# Mutating a Nanobody Against a Cupin Domain Protein

The target was a cupin domain-containing protein from Betaproteobacteria.

Target sequence: MKRWFLALALAMLGFALYAQQPGFTRKMVQDQDVSGSNRHAVQVVAEFVPGGAAGKHTHPGEELGYVLEGTLQLEIAGQPPRTLNAGEAFFVPAGAVHDGRNTGSGPAKVLATYVVEKGKPVASPAN

Starting nanobody, numbered sequentially along the chain: QVQLQESGGGLVQPGGSLRLSCAASGSVSYLEPAGWYRQDPGKGRELVALINLFGSTNYAGSVKGRFTISRDNAKNTVYLEMSSLKPEDTAVYYCNALVGIRGRPQGEFWGQGTQVTVSS

Predicted starting complex, target first:
């Protein structure tokens, strides 16, 4: 029935409202329980337009990142800033305040895996 | 088999409160994002509220300050606390989510709806 296309259009509109952060979005890849713990591994592709940034935030657990495309400037509190290109990985310790920004001229994409406590938001704003 | 099941609708007087719940069943492992839509007869569904796994919420302007969306990820359940209800809030309320099964995204699902009627 052609009305299925209208339902998909409404879903796309709802998704657009959800992704109102200009220049930065997260797309789910998977969410898996970590055996023997109260934690789960949440994996996303984070997408940054040129100049886009995630903003300073924390996670209730560790983040393992891998740059898939473009350039990311990573700032972790207490560490020197790093510039990362495609093929490079990074690690954010649990609770560390950090920010990622696309300092390149094209899109940046990061495969991020958060190994975090279930029942909490995966990210929390910080200053 | 995935189902989103709404509950908590009913008849309430203006100024009253209701709490809607949306429980996911079957092999659901996550909802991301999840939210509530509502529909008047003869109109399209409109967004009421959204919530994501990363601590963000979004509200329609007409309900901001009166409605609160929340989630319990251990139960794969989404809530809508509605207060200061008005006759114009009368609608069928639908739960909507992008559903994951066995940790992987499966697509968009809708509940069957719960009626909210605000009438003096």

All structures and binding changes described here were computed, not measured.

## Round 1: Y30R

Taken alone, Y30R was predicted to bind far less tightly than the incumbent, the best design so far. In the nanobody's CDR1 loop, Tyr30 had rested against Met28 and Asp31 on a target strand. Arginine yielded no reliable complex, suggesting that a possible salt bridge to Asp31 could not replace the aromatic ring.

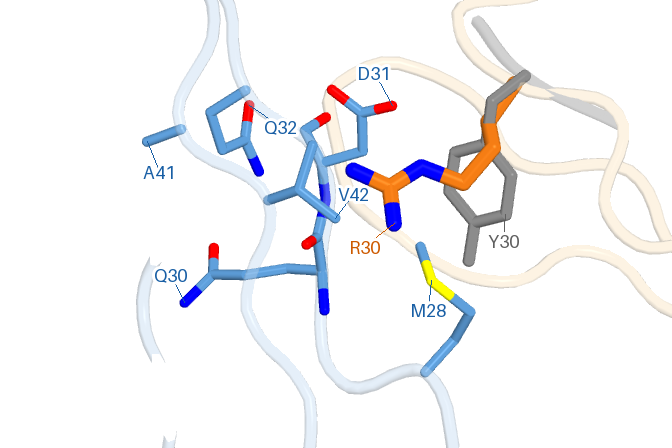
Y30R overlaid on the earlier pose near target Met28 and Asp31, with the old side chain gray, the new one orange and target residues blue. Dashes in these pictures mark polar contacts in a single prediction; the text counts only contacts that most of the models share.

## Round 2: L50R and L53W

Where L50R and L53W were made together, predicted affinity fell steeply. In CDR2, Leu50 had contacted target Tyr18, while Leu53 met target Met28 and formed a backbone hydrogen bond with target Val122. The variant could not be placed confidently; the added charge, the added bulk or both may have been responsible.

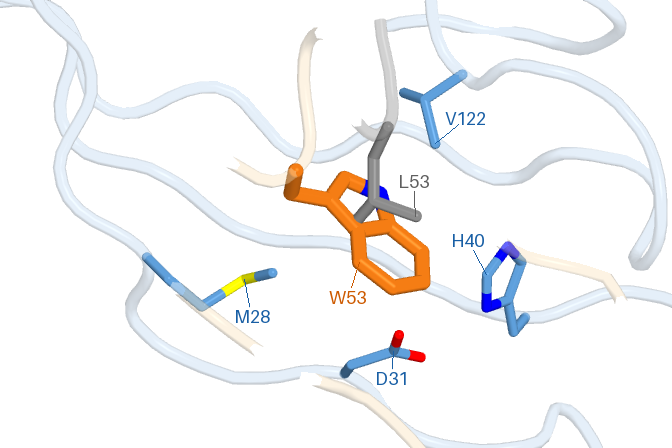
L53W near target Met28 and Val122.

## Round 3: N58P

In predicted binding, the N58P variant was improved, and it became the incumbent. Asn58 in CDR2 had only grazed target Leu17, whereas proline's nonpolar ring lay against target Tyr18. The nanobody also repositioned, its Pro33 leaving Tyr18 and its Leu53 leaving target Met28, so the new contact may not have been the whole explanation.

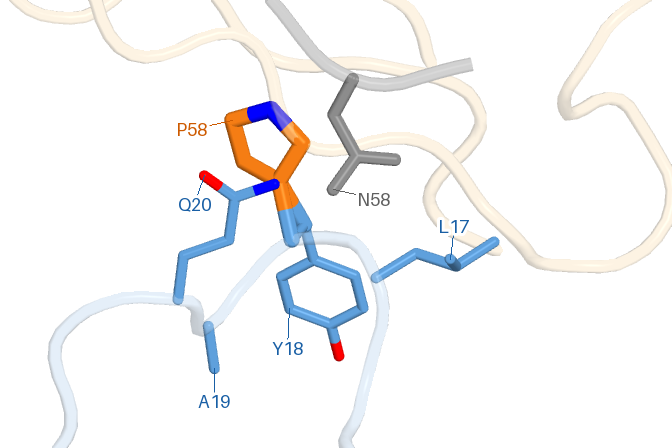
N58P near target Leu17 and Tyr18.

## Round 4: F54W and L98G

Taken together, F54W and L98G were predicted to tighten binding, and both were carried forward. Phe54 in CDR2 had sat among target Arg26, Val44, Tyr114, Val122 and Ala123. Tryptophan traded Ala123 for Val42 and kept the rest, plausibly filling this largely hydrophobic site better. In CDR3, Leu98 had lacked a consistent partner, and glycine merely brushed target Phe15. Neither mutation was tested separately, so neither could claim the gain.

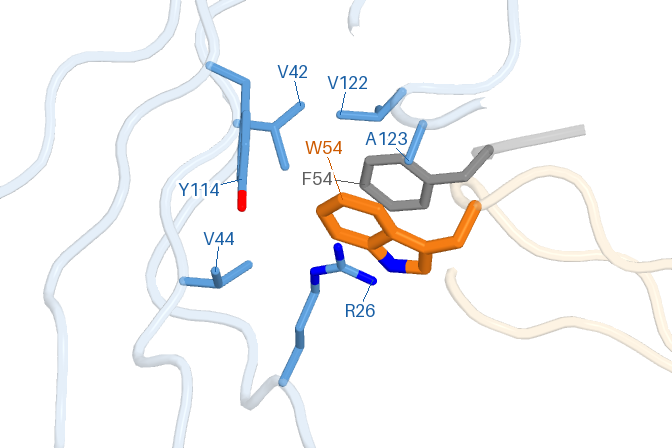
F54W, with the old binder overlaid on the new pose, among target Arg26, Val42, Val44, Tyr114 and Val122.

## Round 5: L53P

Where L53P was made, modelled affinity dropped sharply, and no dependable pose emerged. The incumbent's Leu53 touched target Met28 and Val42 and retained its backbone bond to target Val122. Proline, which is shorter and lacks an amide hydrogen, may have disrupted both the packing and the backbone arrangement.

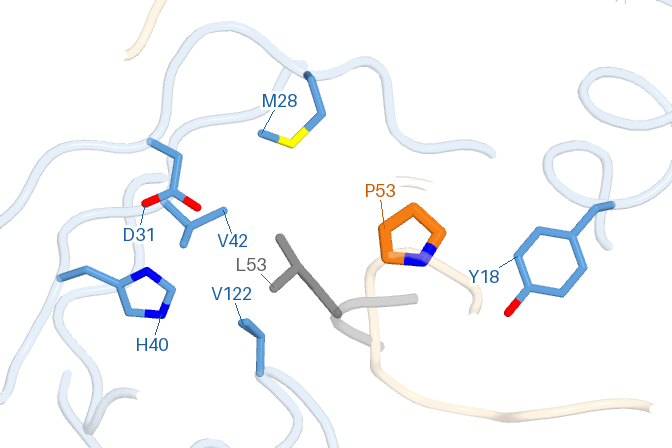
L53P overlaid on the earlier pose near target Met28, Val42 and Val122.

## Round 6: L50M

The L50M variant was essentially unchanged in predicted binding and was not kept. Leu50 had leaned on target Tyr18, while the more flexible methionine found no lasting partner. That contact therefore appeared dispensable.

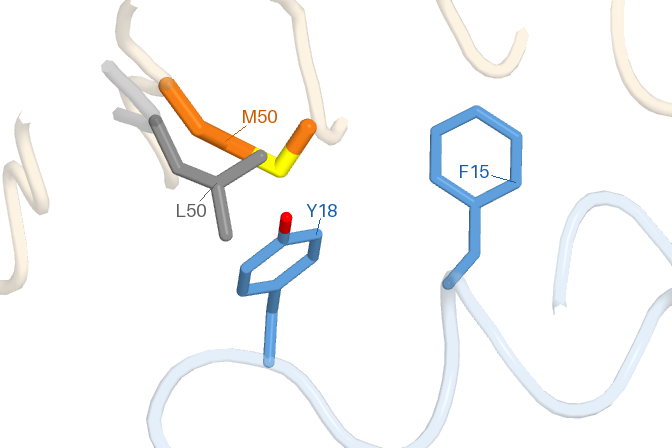
L50M near target Phe15 and Tyr18.

## Round 7: N96V

By itself, N96V was predicted to bind about as tightly as the incumbent, which stayed. At the base of CDR3, valine turned Asn96's faint touch on target Phe15 into nonpolar packing. Nanobody Tyr37 also gained a hydrogen bond to the Phe15 backbone, and nanobody Glu108 met target Met12, yet these additions brought no evident benefit.

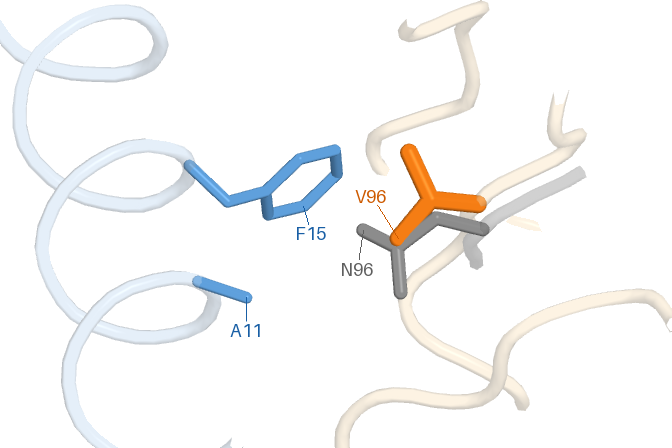
N96V near target Ala11 and Phe15.

## Round 8: N96S

With N96S, computed affinity was roughly preserved, and the incumbent remained. Like asparagine, the small, polar serine only skimmed target Phe15, although nanobody Pro105 gained contact with target Val29. Position 96 seemed indifferent to polarity.

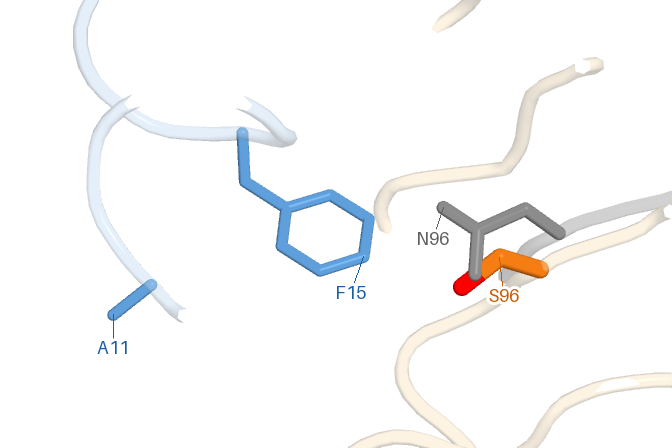
N96S near target Ala11 and Phe15.

## Round 9: Y30E

In predicted binding, the Y30E variant was severely impaired. Replacing the ring that lay against target Met28 and Asp31 left no credible complex. Repulsion from Asp31 was possible, but arginine had fared similarly, making loss of the ring the simpler inference.

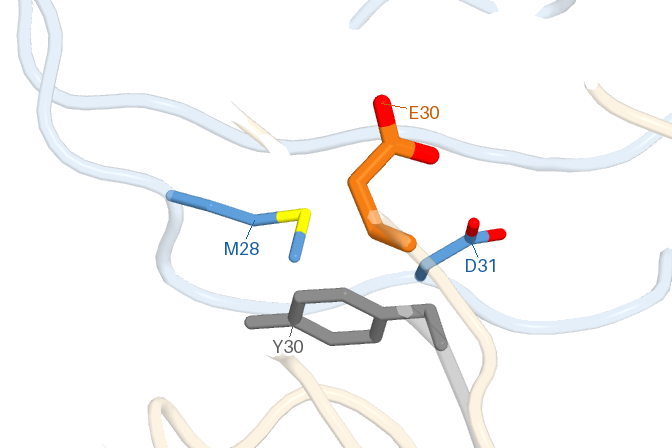
Y30E near target Met28 and Asp31.

## Round 10: L50I

On its own, L50I was expected to bind about as tightly as the incumbent and was not adopted. Isoleucine, similar to leucine in size and hydrophobicity, maintained the contact with target Tyr18.

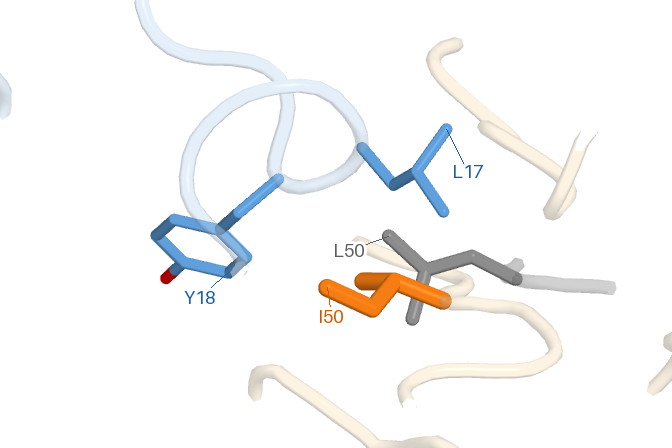
L50I near target Leu17 and Tyr18.

## Round 11: Y30D and G103L

Where Y30D and G103L were combined, predicted affinity plunged, and the binding geometry became uncertain. Aspartate removed Tyr30's ring from target Met28 and Asp31. Leucine added bulk in CDR3, where Gly103 had formed a backbone hydrogen bond with the same Asp31. Given the earlier results at position 30, Y30D might have sufficed, leaving the effect of G103L unknown.

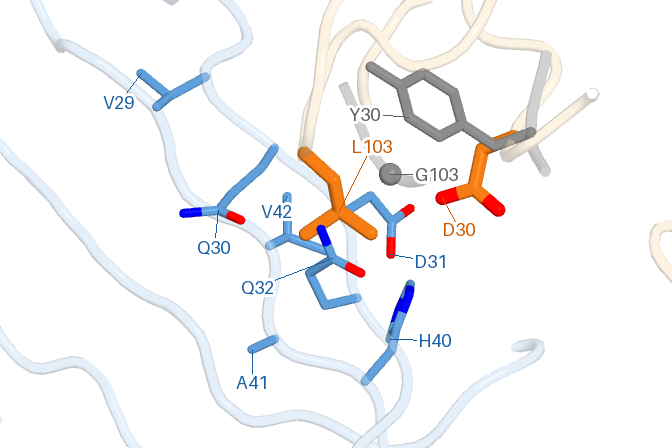
Y30D and G103L overlaid on the earlier pose near target Gln30, Asp31 and Gln32.

## Round 12: P33F

The P33F variant was greatly impaired in modelled binding. Pro33 in CDR1 had nestled against target Phe15. Phenylalanine might have stacked there, but no trustworthy pose resulted, perhaps because proline's rigidity had helped shape the loop.

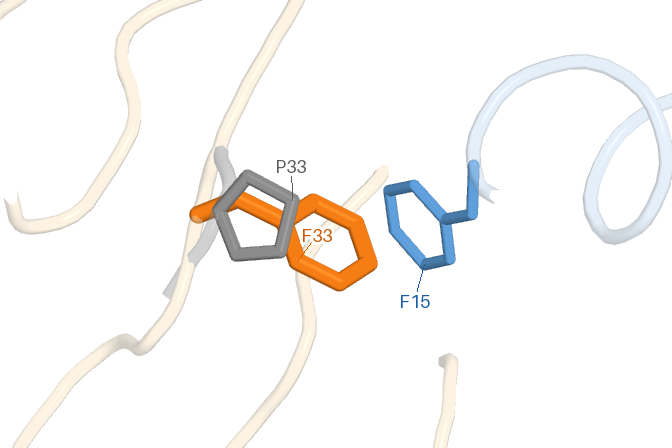
P33F overlaid on the earlier pose near target Phe15.

## Round 13: Y30R

Retested alone on the current incumbent, Y30R was again predicted to bind far less tightly, with no reliable placement. The mutations adopted since round 1 had apparently not relieved the dependence on Tyr30's contacts with target Met28 and Asp31.

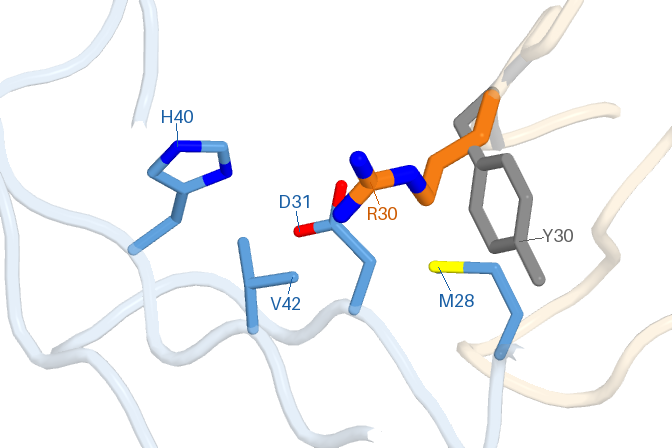
Y30R overlaid on the earlier pose near target Met28, Asp31 and Val42.

## Round 14: R102K

Where R102K was made, predicted affinity held about level, and the incumbent stood. In CDR3, lysine retained both arginine's positive charge and its hydrogen bond to target Gln32. That bond involved the backbone, which probably explained the tolerance.

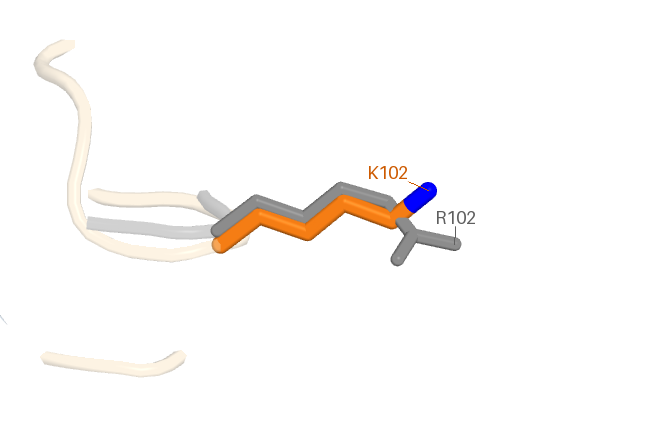
R102K, with no target residue close enough to be drawn.

## Round 15: P33G

In computed binding, the P33G variant was badly impaired and lacked a convincing pose. Glycine removed the ring that had met target Phe15 and freed the backbone. Since both a larger and a smaller residue had fared poorly, crowding alone seemed an insufficient explanation.

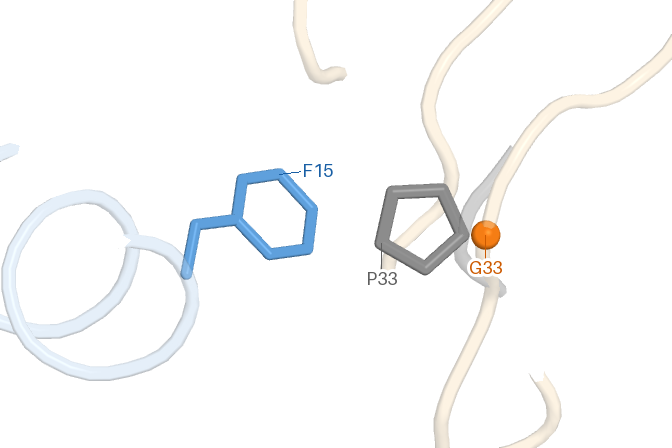
P33G overlaid on the earlier pose near target Phe15.

## Round 16: L53V

Taken alone, L53V was predicted to bind less tightly than the incumbent. Valine kept the backbone bond to target Val122 and pressed against that residue, but the nanobody moved and leucine's contacts with target Met28 and Val42 disappeared. Leucine's longer reach apparently mattered in addition to the hydrogen bond.

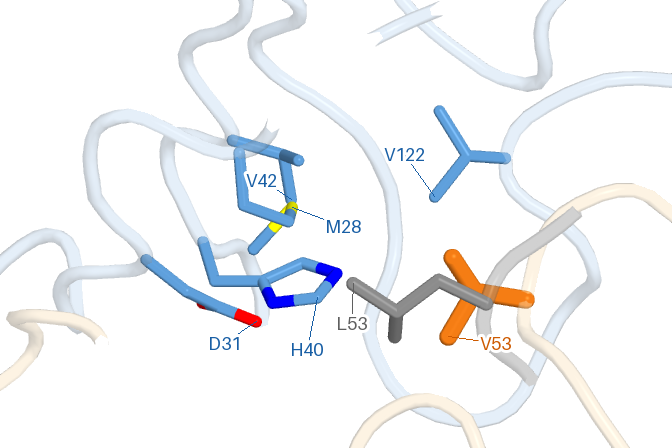
L53V near target Met28, Val42 and Val122.

## Round 17: P33L

With P33L, expected affinity fell heavily, and no secure pose was found. Leucine offered a nonpolar surface for Pro33's partner, target Phe15, yet fared like phenylalanine and glycine. Proline's compact shape or backbone constraint seemed more important than hydrophobicity.

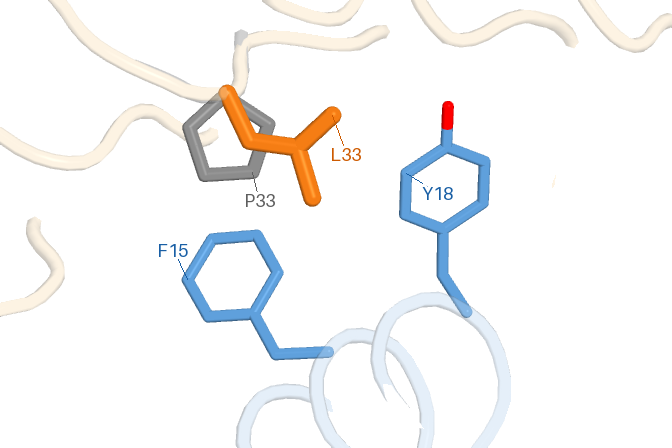
P33L overlaid on the earlier pose near target Phe15 and Tyr18.

## Round 18: R104Y

In predicted binding, the R104Y variant was improved, and it replaced the incumbent. Arg104 in CDR3 had only brushed target Val29 and Gln30. Tyrosine settled against Gln30, its flat ring plausibly covering the strand better than a flexible, charged chain. The gain came even though nanobody Pro58 lost contact with target Tyr18.

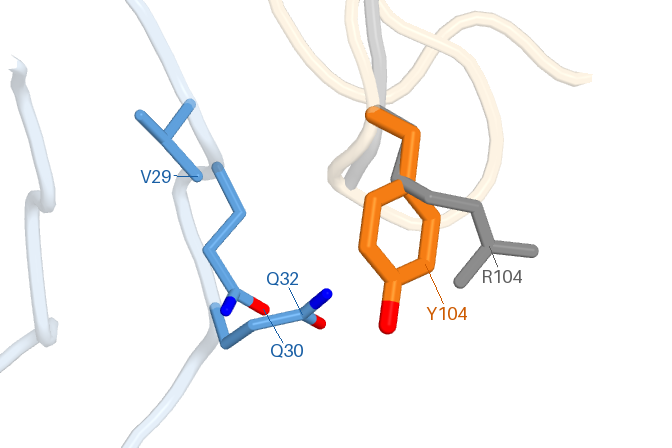
R104Y near target Val29, Gln30 and Gln32.

## What the Target Wanted

The best design carried F54W, N58P, L98G and R104Y. It had a confidently modelled interface and was predicted to bind far better than the starting nanobody.

Final sequence: QVQLQESGGGLVQPGGSLRLSCAASGSVSYLEPAGWYRQDPGKGRELVALINLWGSTPYAGSVKGRFTISRDNAKNTVYLEMSSLKPEDTAVYYCNAGVGIRGYPQGEFWGQGTQVTVSS

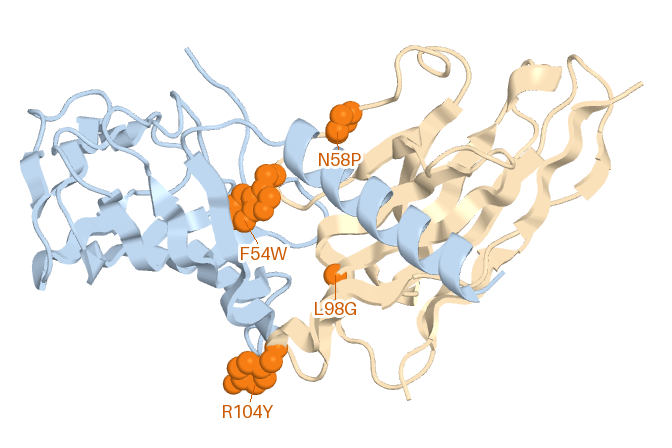
The final complex, with the target pale blue, the nanobody pale orange and the mutated side chains as orange spheres.

The predictions favored aromatic side chains against the target's strands. Nanobody Tyr30 lay on target Met28 and Asp31, with nanobody Glu32 also meeting Met28, and Tyr104 covered target Gln30. Trp54, adopted together with Gly98, occupied the site formed by target Arg26, Val42, Val44, Tyr114 and Val122.

Hydrogen bonds involving the backbone joined nanobody Leu53, Arg102 and Gly103 to target Val122, Gln32 and Asp31, respectively. Leucine was preferred at 53, while arginine or lysine served at 102. Proline was favored at 33 and 58, although neither was a main contact in the final model.

The predictions argued against charge at nanobody position 30, replacement of Pro33, and proline or valine at 53. Modest substitutions at 50 and 96, facing target Tyr18 and Phe15, made little difference even when they added contacts.